# A minibinder for a DUF2116 family Zn-ribbon protein

The starting design is a 75-residue minibinder that lays an N-terminal loop and its first helix against a DUF2116 family Zn-ribbon domain-containing protein from Cyclobacteriaceae.

Target: MLRIKKHCLYCNSVIYGRADKKFCGDGCRSSYNNARKKNIEDDVVVIRKILMRNRRILSNHLKDGMEKVKIQKDRLSMMGYNFKYHTHHFLLTESKCFWFCFEYGYLDMGDGKVILVRDFGERYLQKMG

Starting design: HSVLLMTGMDDELIEEVIDLIHAGIRRLIALIEWLRKNMGGISEEDLARVKREYLKEMERQLREYARERMREKAQ

Computed backbone of the complex, before any changes:
């Protein structure tokens, strides 16, 4: 078997070994895996914060027992709603889709307005069970 | 996911369907509460099955309703 020159994936020091050797030792392998795990956990925290903020923005428009409201889409933008993140969707027509952050969601009407809804569809009912 | 895939729904019909979905959900909640109170021994698995079957039938009825309304408006 050939021993080849390569670099440790964590510290970049030169190592010699079989083609499958990736680290200079167990310490660097552990550090690499821990760093990757922390990056994933940090991403989860950020996404959770984005989804919770989106949910709060939607809920603020549906107070006093309101189940739906039609507003200008720019109202969501002005409050800092992040349109890239949602928990799930519901396709109403070929061109119209609800986008949810938990029990709240919006439907883009295509004319600059959106319909916001609460407690809508299967996910809400799972919480009731 | 649930899909009510229908072309040609105008805004009035869309808003009506949303109201019908909310009404259907309220009726389901009342049914589940009734079952919990009045049918001792009903399992959470049975309640989950009731929820799934109700929502499936509600979606079917809403799809048929919307198709009929669109046909009427097209004439």
């Amino acid at each position: 078997m050939l021993r080849i020159k390569k670099h440790c994936l964590y510290c970049n020091s030169v190592i010699y070994g079989r083609a499958d050797k990736k680290f200079c030792g167990d310490g660097c392998r552990s550090s690499y895996n821990n760093a990757r795990k922390k990056n994933i956990e940090d991403d989860v925290v950020v996404i959770r914060k984005i989804l919770m903020r989106n949910r709060r923005i939607l809920s603020n428009h549906l107070k006093d027992g309101m189940e739906k409201v039609k507003i200008q889409k720019d109202r969501l933008s002005m409050m800092g709603y992040n349109f890239k993140y949602h928990t799930h969707h519901f396709l109403l027509t070929e061109s119209k889709c609800f986008w949810f952050c938990f029990e709240y969601g919006y439907l883009d009407m295509g004319d600059g307005k959106v319909i916001l809804v609460r407690d809508f569809g299967e996910r809400y009912l799972q919480k009731m069970g | 996911h649930s899909v009510l895939l229908m072309t040609g729904m105008d805004d009035e019909l869309i808003e009506e369907v949303i109201d019908l979905i909310h009404a259907g959900i309220r009726r389901l909640i009342a049914l589940i509460e009734w079952l919990r109170k009045n049918m001792g021994g009903i399992s959470e698995e049975d309640l989950a099955r009731v929820k799934r079957e109700y929502l499936k039938e509600m979606e079917r009825q809403l799809r048929e309703y919307a198709r009929e309304r669109m046909r009427e408006k097209a004439q």

The binder's loop follows the target strand around F90 and L91. Helix 1 forms salt bridges with target E67, K68 and K70 and sets nonpolar side chains against F98, I115, F120 and Y124, while helix 2 reaches target L125. All structures and outcomes here are computed predictions, untested by experiment.

Each candidate is made from, and compared with, the best design so far, called the reference.

## The N-terminal loop

Predicted binding verdict for H1→M with R36→H in the binder: improved. H1 has no stable partner, whereas M1 rests against target F90. Position 36, in helix 1, makes no lasting contact either way, so methionine on the aromatic ring is the likelier explanation, though it is not isolated. Both replacements are carried forward.

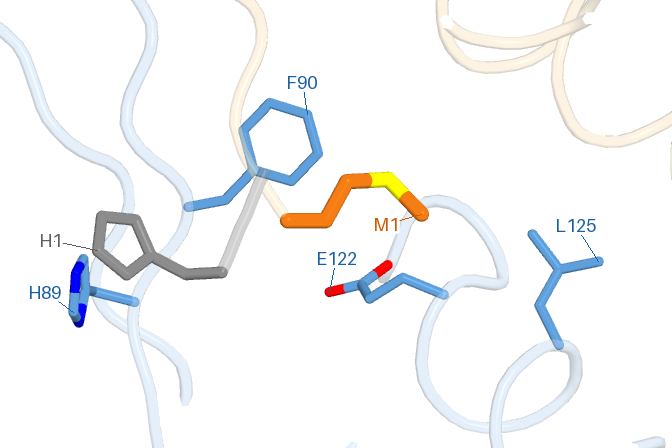
Binder H1→M, with the old side chain gray, the new one orange, and target H89, F90, E122 and L125 blue. Dashes in these pictures mark polar contacts in a single prediction; the text follows the consensus of the predictions, so the two can differ.

L4→A with E33→Q in the binder is expected to leave affinity about the same. L4 lies against target L91 and T93, while the smaller alanine only grazes L91 and L92. Neither residue at helix position 33 holds a contact. Binder L55 gains packing with target L125, perhaps compensating, and the reference stays.

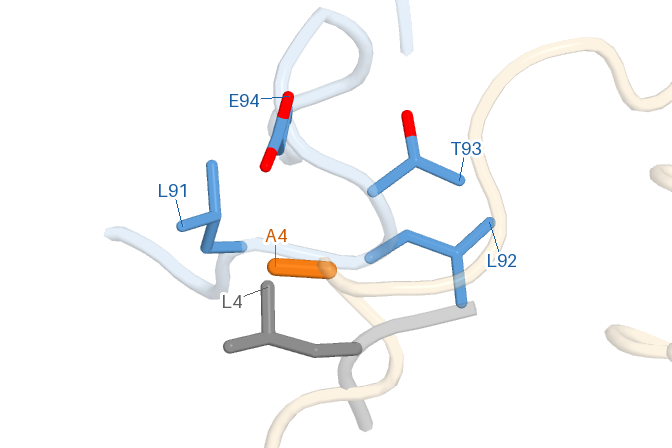
Binder L4→A beside target L91, L92, T93 and E94.

The binder bearing M9→Y is predicted to engage the target far less tightly than the reference does. Loop residue M9 only brushes target T93, yet the tyrosine candidate has no reliable placement and is dropped. So light a contact does not explain the loss.

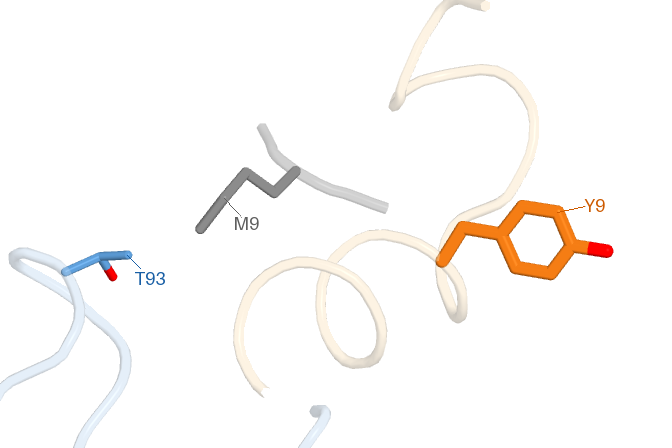
Binder M9→Y near target T93, overlaid on the earlier pose.

## The middle of helix 1

Predicted binding verdict for I14→M with H22→R in the binder: much worse. I14 sits against target K96 and M109. H22 fits among target E67, V117 and F120 and hydrogen-bonds to the R118 backbone. Arginine may be too long for that site, but the candidate's placement is uncertain and either replacement could be responsible. Neither is kept.

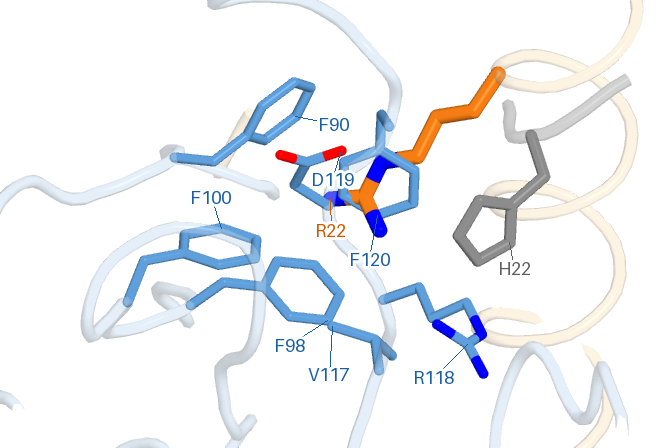
Binder H22→R on the earlier pose, among target F98, V117, R118 and F120.

I25→R with L47→V in the binder is expected to lower affinity sharply. I25 meets target F120, G121 and L125, while L47, in helix 2, has no regular partner. No dependable complex emerges, plausibly because a charge enters a nonpolar patch, and the reference stands.

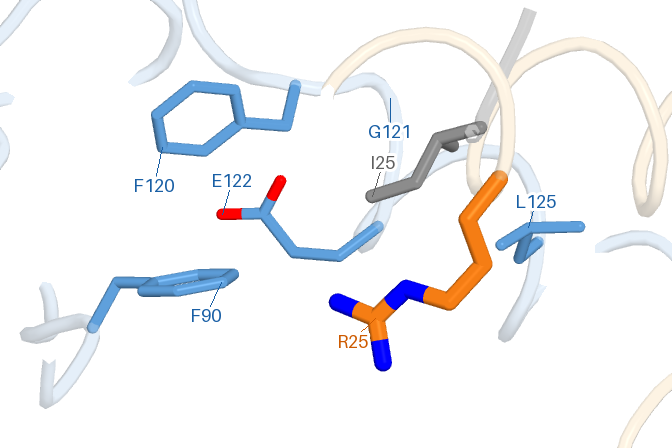
Binder I25→R on the earlier pose, facing target F120, G121, E122 and L125.

The binder bearing I25→M is predicted to engage the target more tightly than the reference does. Methionine keeps target F120 and trades G121 and L125 for E122. Binder I18 loses target F120, but binder I32, E33 and H36 now reach target L125, M128 and the M128 backbone, respectively. The flexible, unbranched side chain may let the far end of the helix settle. This candidate becomes the reference.

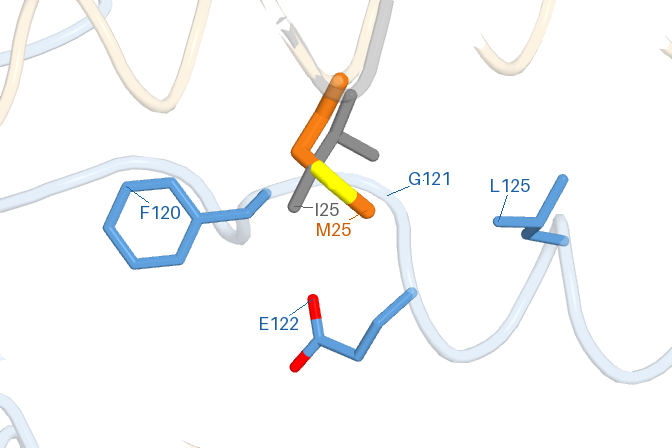
Binder I25→M with target F120, G121, E122 and L125.

Predicted binding verdict for H22→N with H36→R in the binder: much worse. The histidines hydrogen-bond to the target backbone, H22 at R118 and H36 at M128, and H22 also leans on target E67 and F120. Asparagine may be too small to stand in for that ring, though the two effects are not separated. The candidate docks unconvincingly and is set aside.

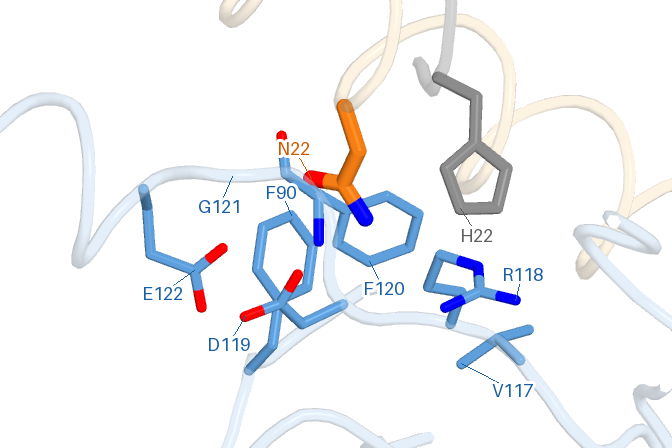
Binder H22→N on the earlier pose, near target V117, R118 and F120.

## Salt bridges and neighboring packing

R26→N in the binder is expected to lower affinity. The salt bridge to target E67 becomes a hydrogen bond from a neutral amide, suggesting that the positive charge matters. Binder I29 also loses target G121, although binder H22 gains V117. Arginine stays.

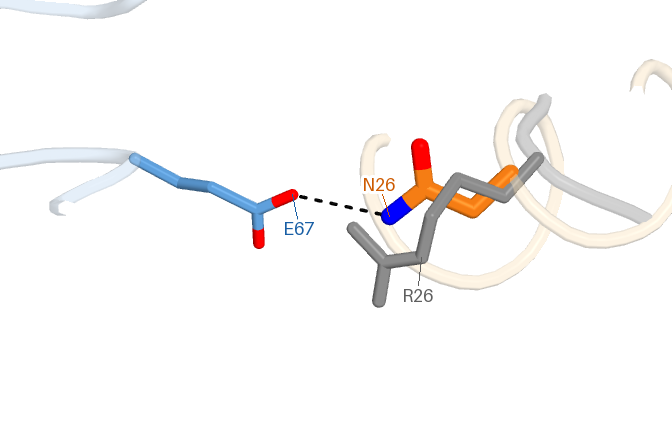
Binder R26→N opposite target E67.

The binder bearing V17→M and I18→M is predicted to engage the target far less tightly than the reference does. V17 only skims target L92, but I18 nestles among target K68, F98 and I115. Two longer side chains may crowd this surface. The candidate finds no credible fit and is dropped.

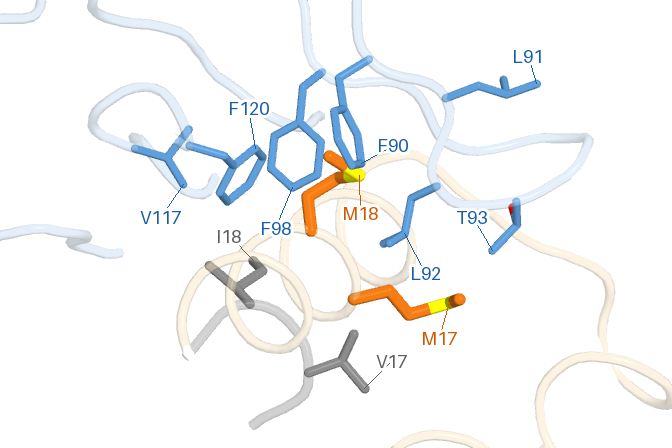
Binder V17→M and I18→M on the earlier pose, with target L92, F98, V117 and F120.

Predicted binding verdict for D19→E with I32→L in the binder: much worse. D19 forms a salt bridge with target K68, and I32 lies against target L125 and M128. Both replacements preserve chemical character, so the loss of a reliable complex may reflect reach or shape at either site. Neither is kept.

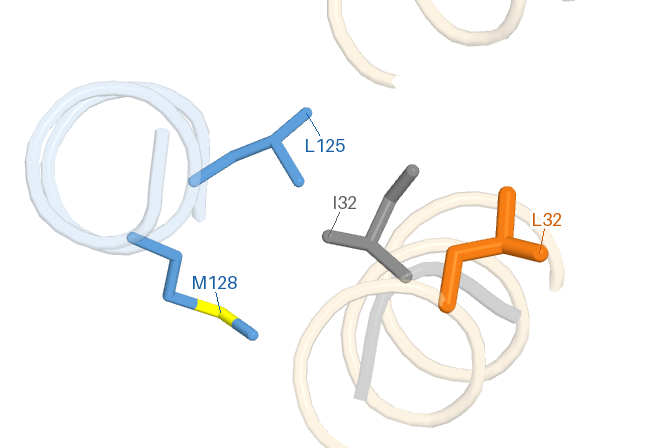
Binder I32→L on the earlier pose, beside target L125 and M128.

E15→G in the binder is expected to lower affinity greatly. Glycine removes a side chain that pairs with target K70 and rests along K68 and I115, and it may also loosen the helix. The binder can no longer be placed with confidence, so glutamate stays.

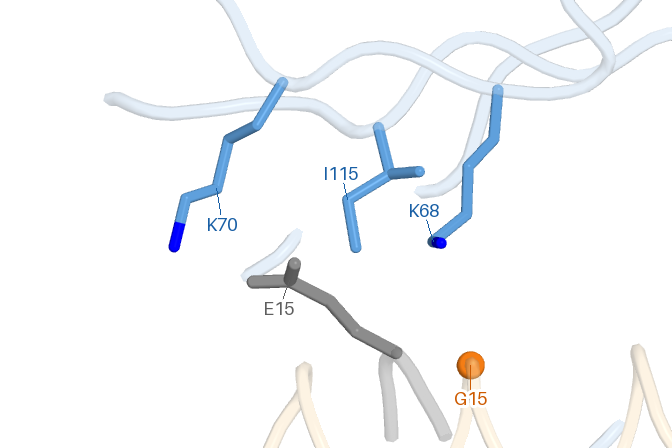
Binder E15→G on the earlier pose, with target K68, K70 and I115.

The binder bearing R26→V and I32→R is predicted to hold the target far less tightly than the reference does. Valine cannot form the salt bridge to target E67, and arginine puts a charge where I32 meets target L125 and M128. Either could explain the lack of a well-defined complex. The reference is unchanged.

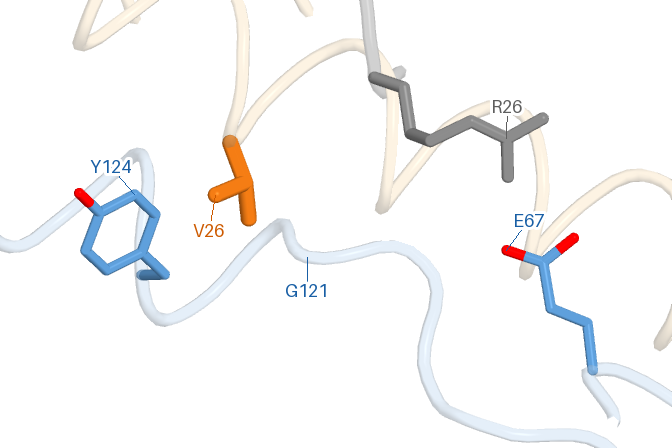
Binder R26→V on the earlier pose, near target E67, G121 and Y124.

## The target's C-terminal helix

Predicted binding verdict for H36→R with K51→A in the binder: worse. Position 36 swaps a hydrogen bond with the target M128 backbone for one with Y124. In helix 2, alanine cannot make lysine's bond to the target L125 backbone. Packing shifts too, with binder M25 taking over target G121 and L125 from binder I29. The lost backbone bonds may account for the decline, and the pair is dropped.

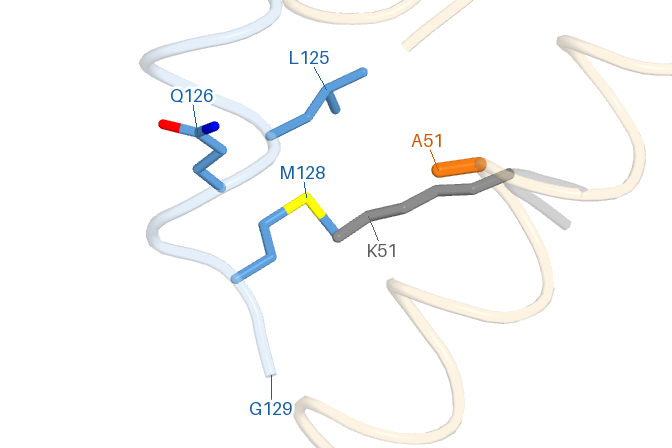
Binder K51→A beside target L125, Q126, M128 and G129.

M25→L with E33→L in the binder is expected to lower affinity. L25 keeps target F120 but exchanges E122 for L125. L33 gives up glutamate's hydrogen bond to target Y124 and its contact with M128. Farther off, binder S2 and V3 lose contacts with the target strand, so the cost may be spread across several sites. The reference stays.

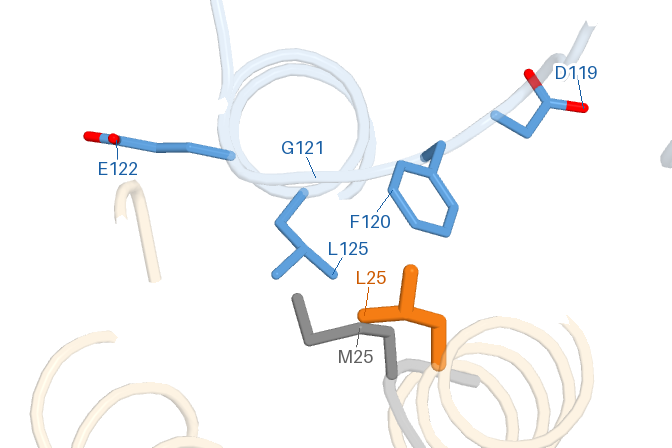
Binder M25→L among target F120, E122 and L125.

## The loop and the ends of helix 1

The binder bearing M1→P and K51→A is predicted to engage the target far less tightly than the reference does. M1 touches target F90 and E122 and shares a backbone hydrogen bond with L91, whereas proline merely grazes H89, F90 and L91. A51 again loses the bond to target L125. The earlier K51→A candidate suffers less, which hints that proline adds to the damage. Neither is kept.

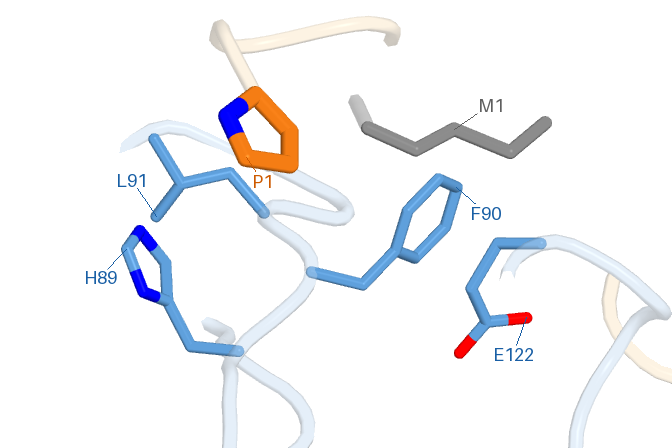
Binder M1→P with target H89, F90, L91 and E122.

Predicted binding verdict for M6→P with T7→E in the binder: improved. Position 6 only brushes target T93 before and after. T7 makes light contact, but E7 hydrogen-bonds to target T93 and S95 and to the backbone of E94 and S95. These bonds may outweigh repulsion from E94, and proline may stiffen the loop, but their shares are unknown. Both enter the reference.

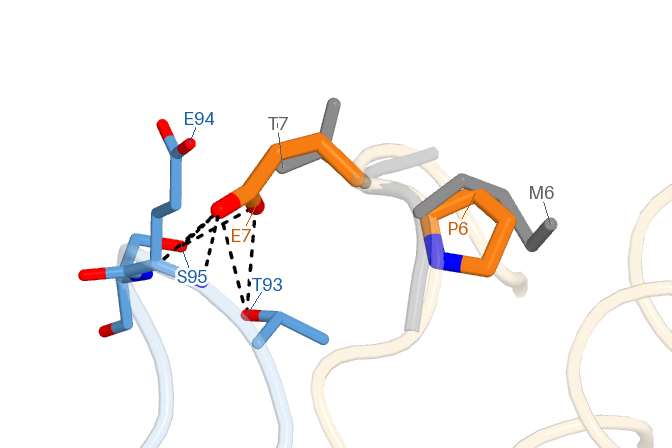
Binder M6→P and T7→E beside target T93, E94 and S95.

E33→Q in the binder is expected to leave affinity essentially intact. Glutamine retains the hydrogen bond to target Y124, suggesting that no charge is needed here. It loses contact with target M128, and binder M25, I32 and H36 also shed contacts without evident cost. The reference keeps glutamate.

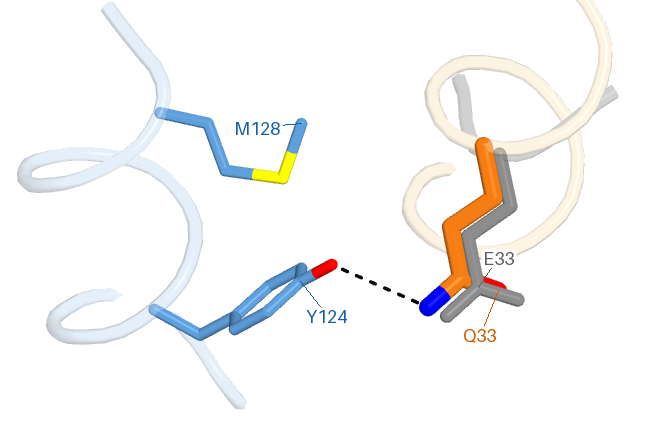
Binder E33→Q with target Y124 and M128.

The binder bearing I14→Q and V17→Y is predicted to engage the target far less tightly than the reference does. Glutamine brings a polar group to where I14 meets target K96 and M109, and tyrosine adds bulk near target L92. Either may disrupt the fit. The candidate has no trustworthy placement and is dropped.

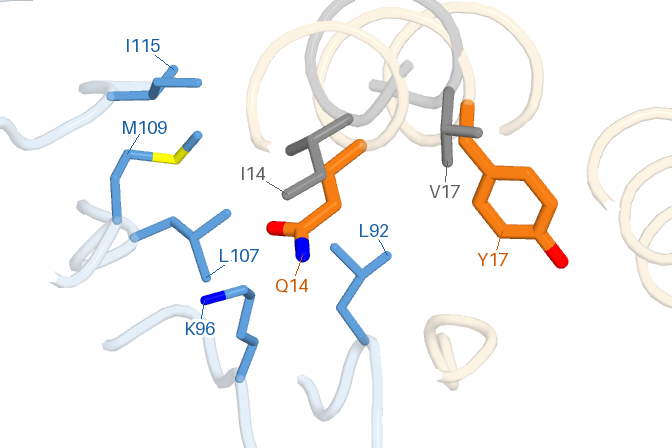
Binder I14→Q and V17→Y on the earlier pose, with target L92, K96, L107, M109 and I115.

## The whole interface

The best design carries H1→M, M6→P, T7→E, I25→M and R36→H. It is predicted to bind far better than the start, with a confidently modelled interface.

Final design: MSVLLPEGMDDELIEEVIDLIHAGMRRLIALIEWLHKNMGGISEEDLARVKREYLKEMERQLREYARERMREKAQ

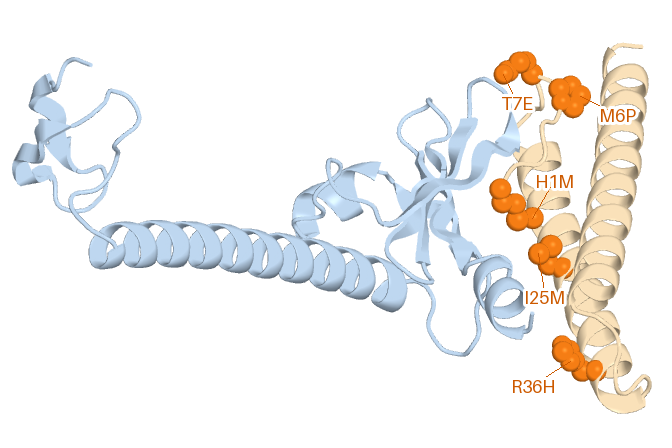
The final complex, with the target pale blue, the binder pale orange and side chains that differ from the start as orange spheres.

The predictions favor a binder loop that pairs its backbone with target L91 and L92, sets M1 against target F90, and presents E7, next to P6, for hydrogen bonds around target T93 and S95.

Along helix 1, they favor nonpolar I14 and I18 over target M109, F98 and I115, a histidine at 22 bonded to the target R118 backbone, and flexible M25 on target F120. Complementary charges flank this packing, with binder E15 and D19 facing target K70 and K68, and binder R26 facing target E67. Against the target's C-terminal helix, they favor nonpolar I32, glutamate or glutamine at 33, and H36 and K51 as partners for the target backbone.

The predictions weigh against tyrosine at binder position 9, glycine at 15 and loss of the charge at 26. On the less certain evidence of paired replacements, they also disfavor proline at 1, arginine at 25 or 32, replacing H22, and added bulk or polarity around 14, 17 and 18. Even conservative replacements at 19 and 32 fare poorly together, so side-chain shape appears to matter along with chemistry.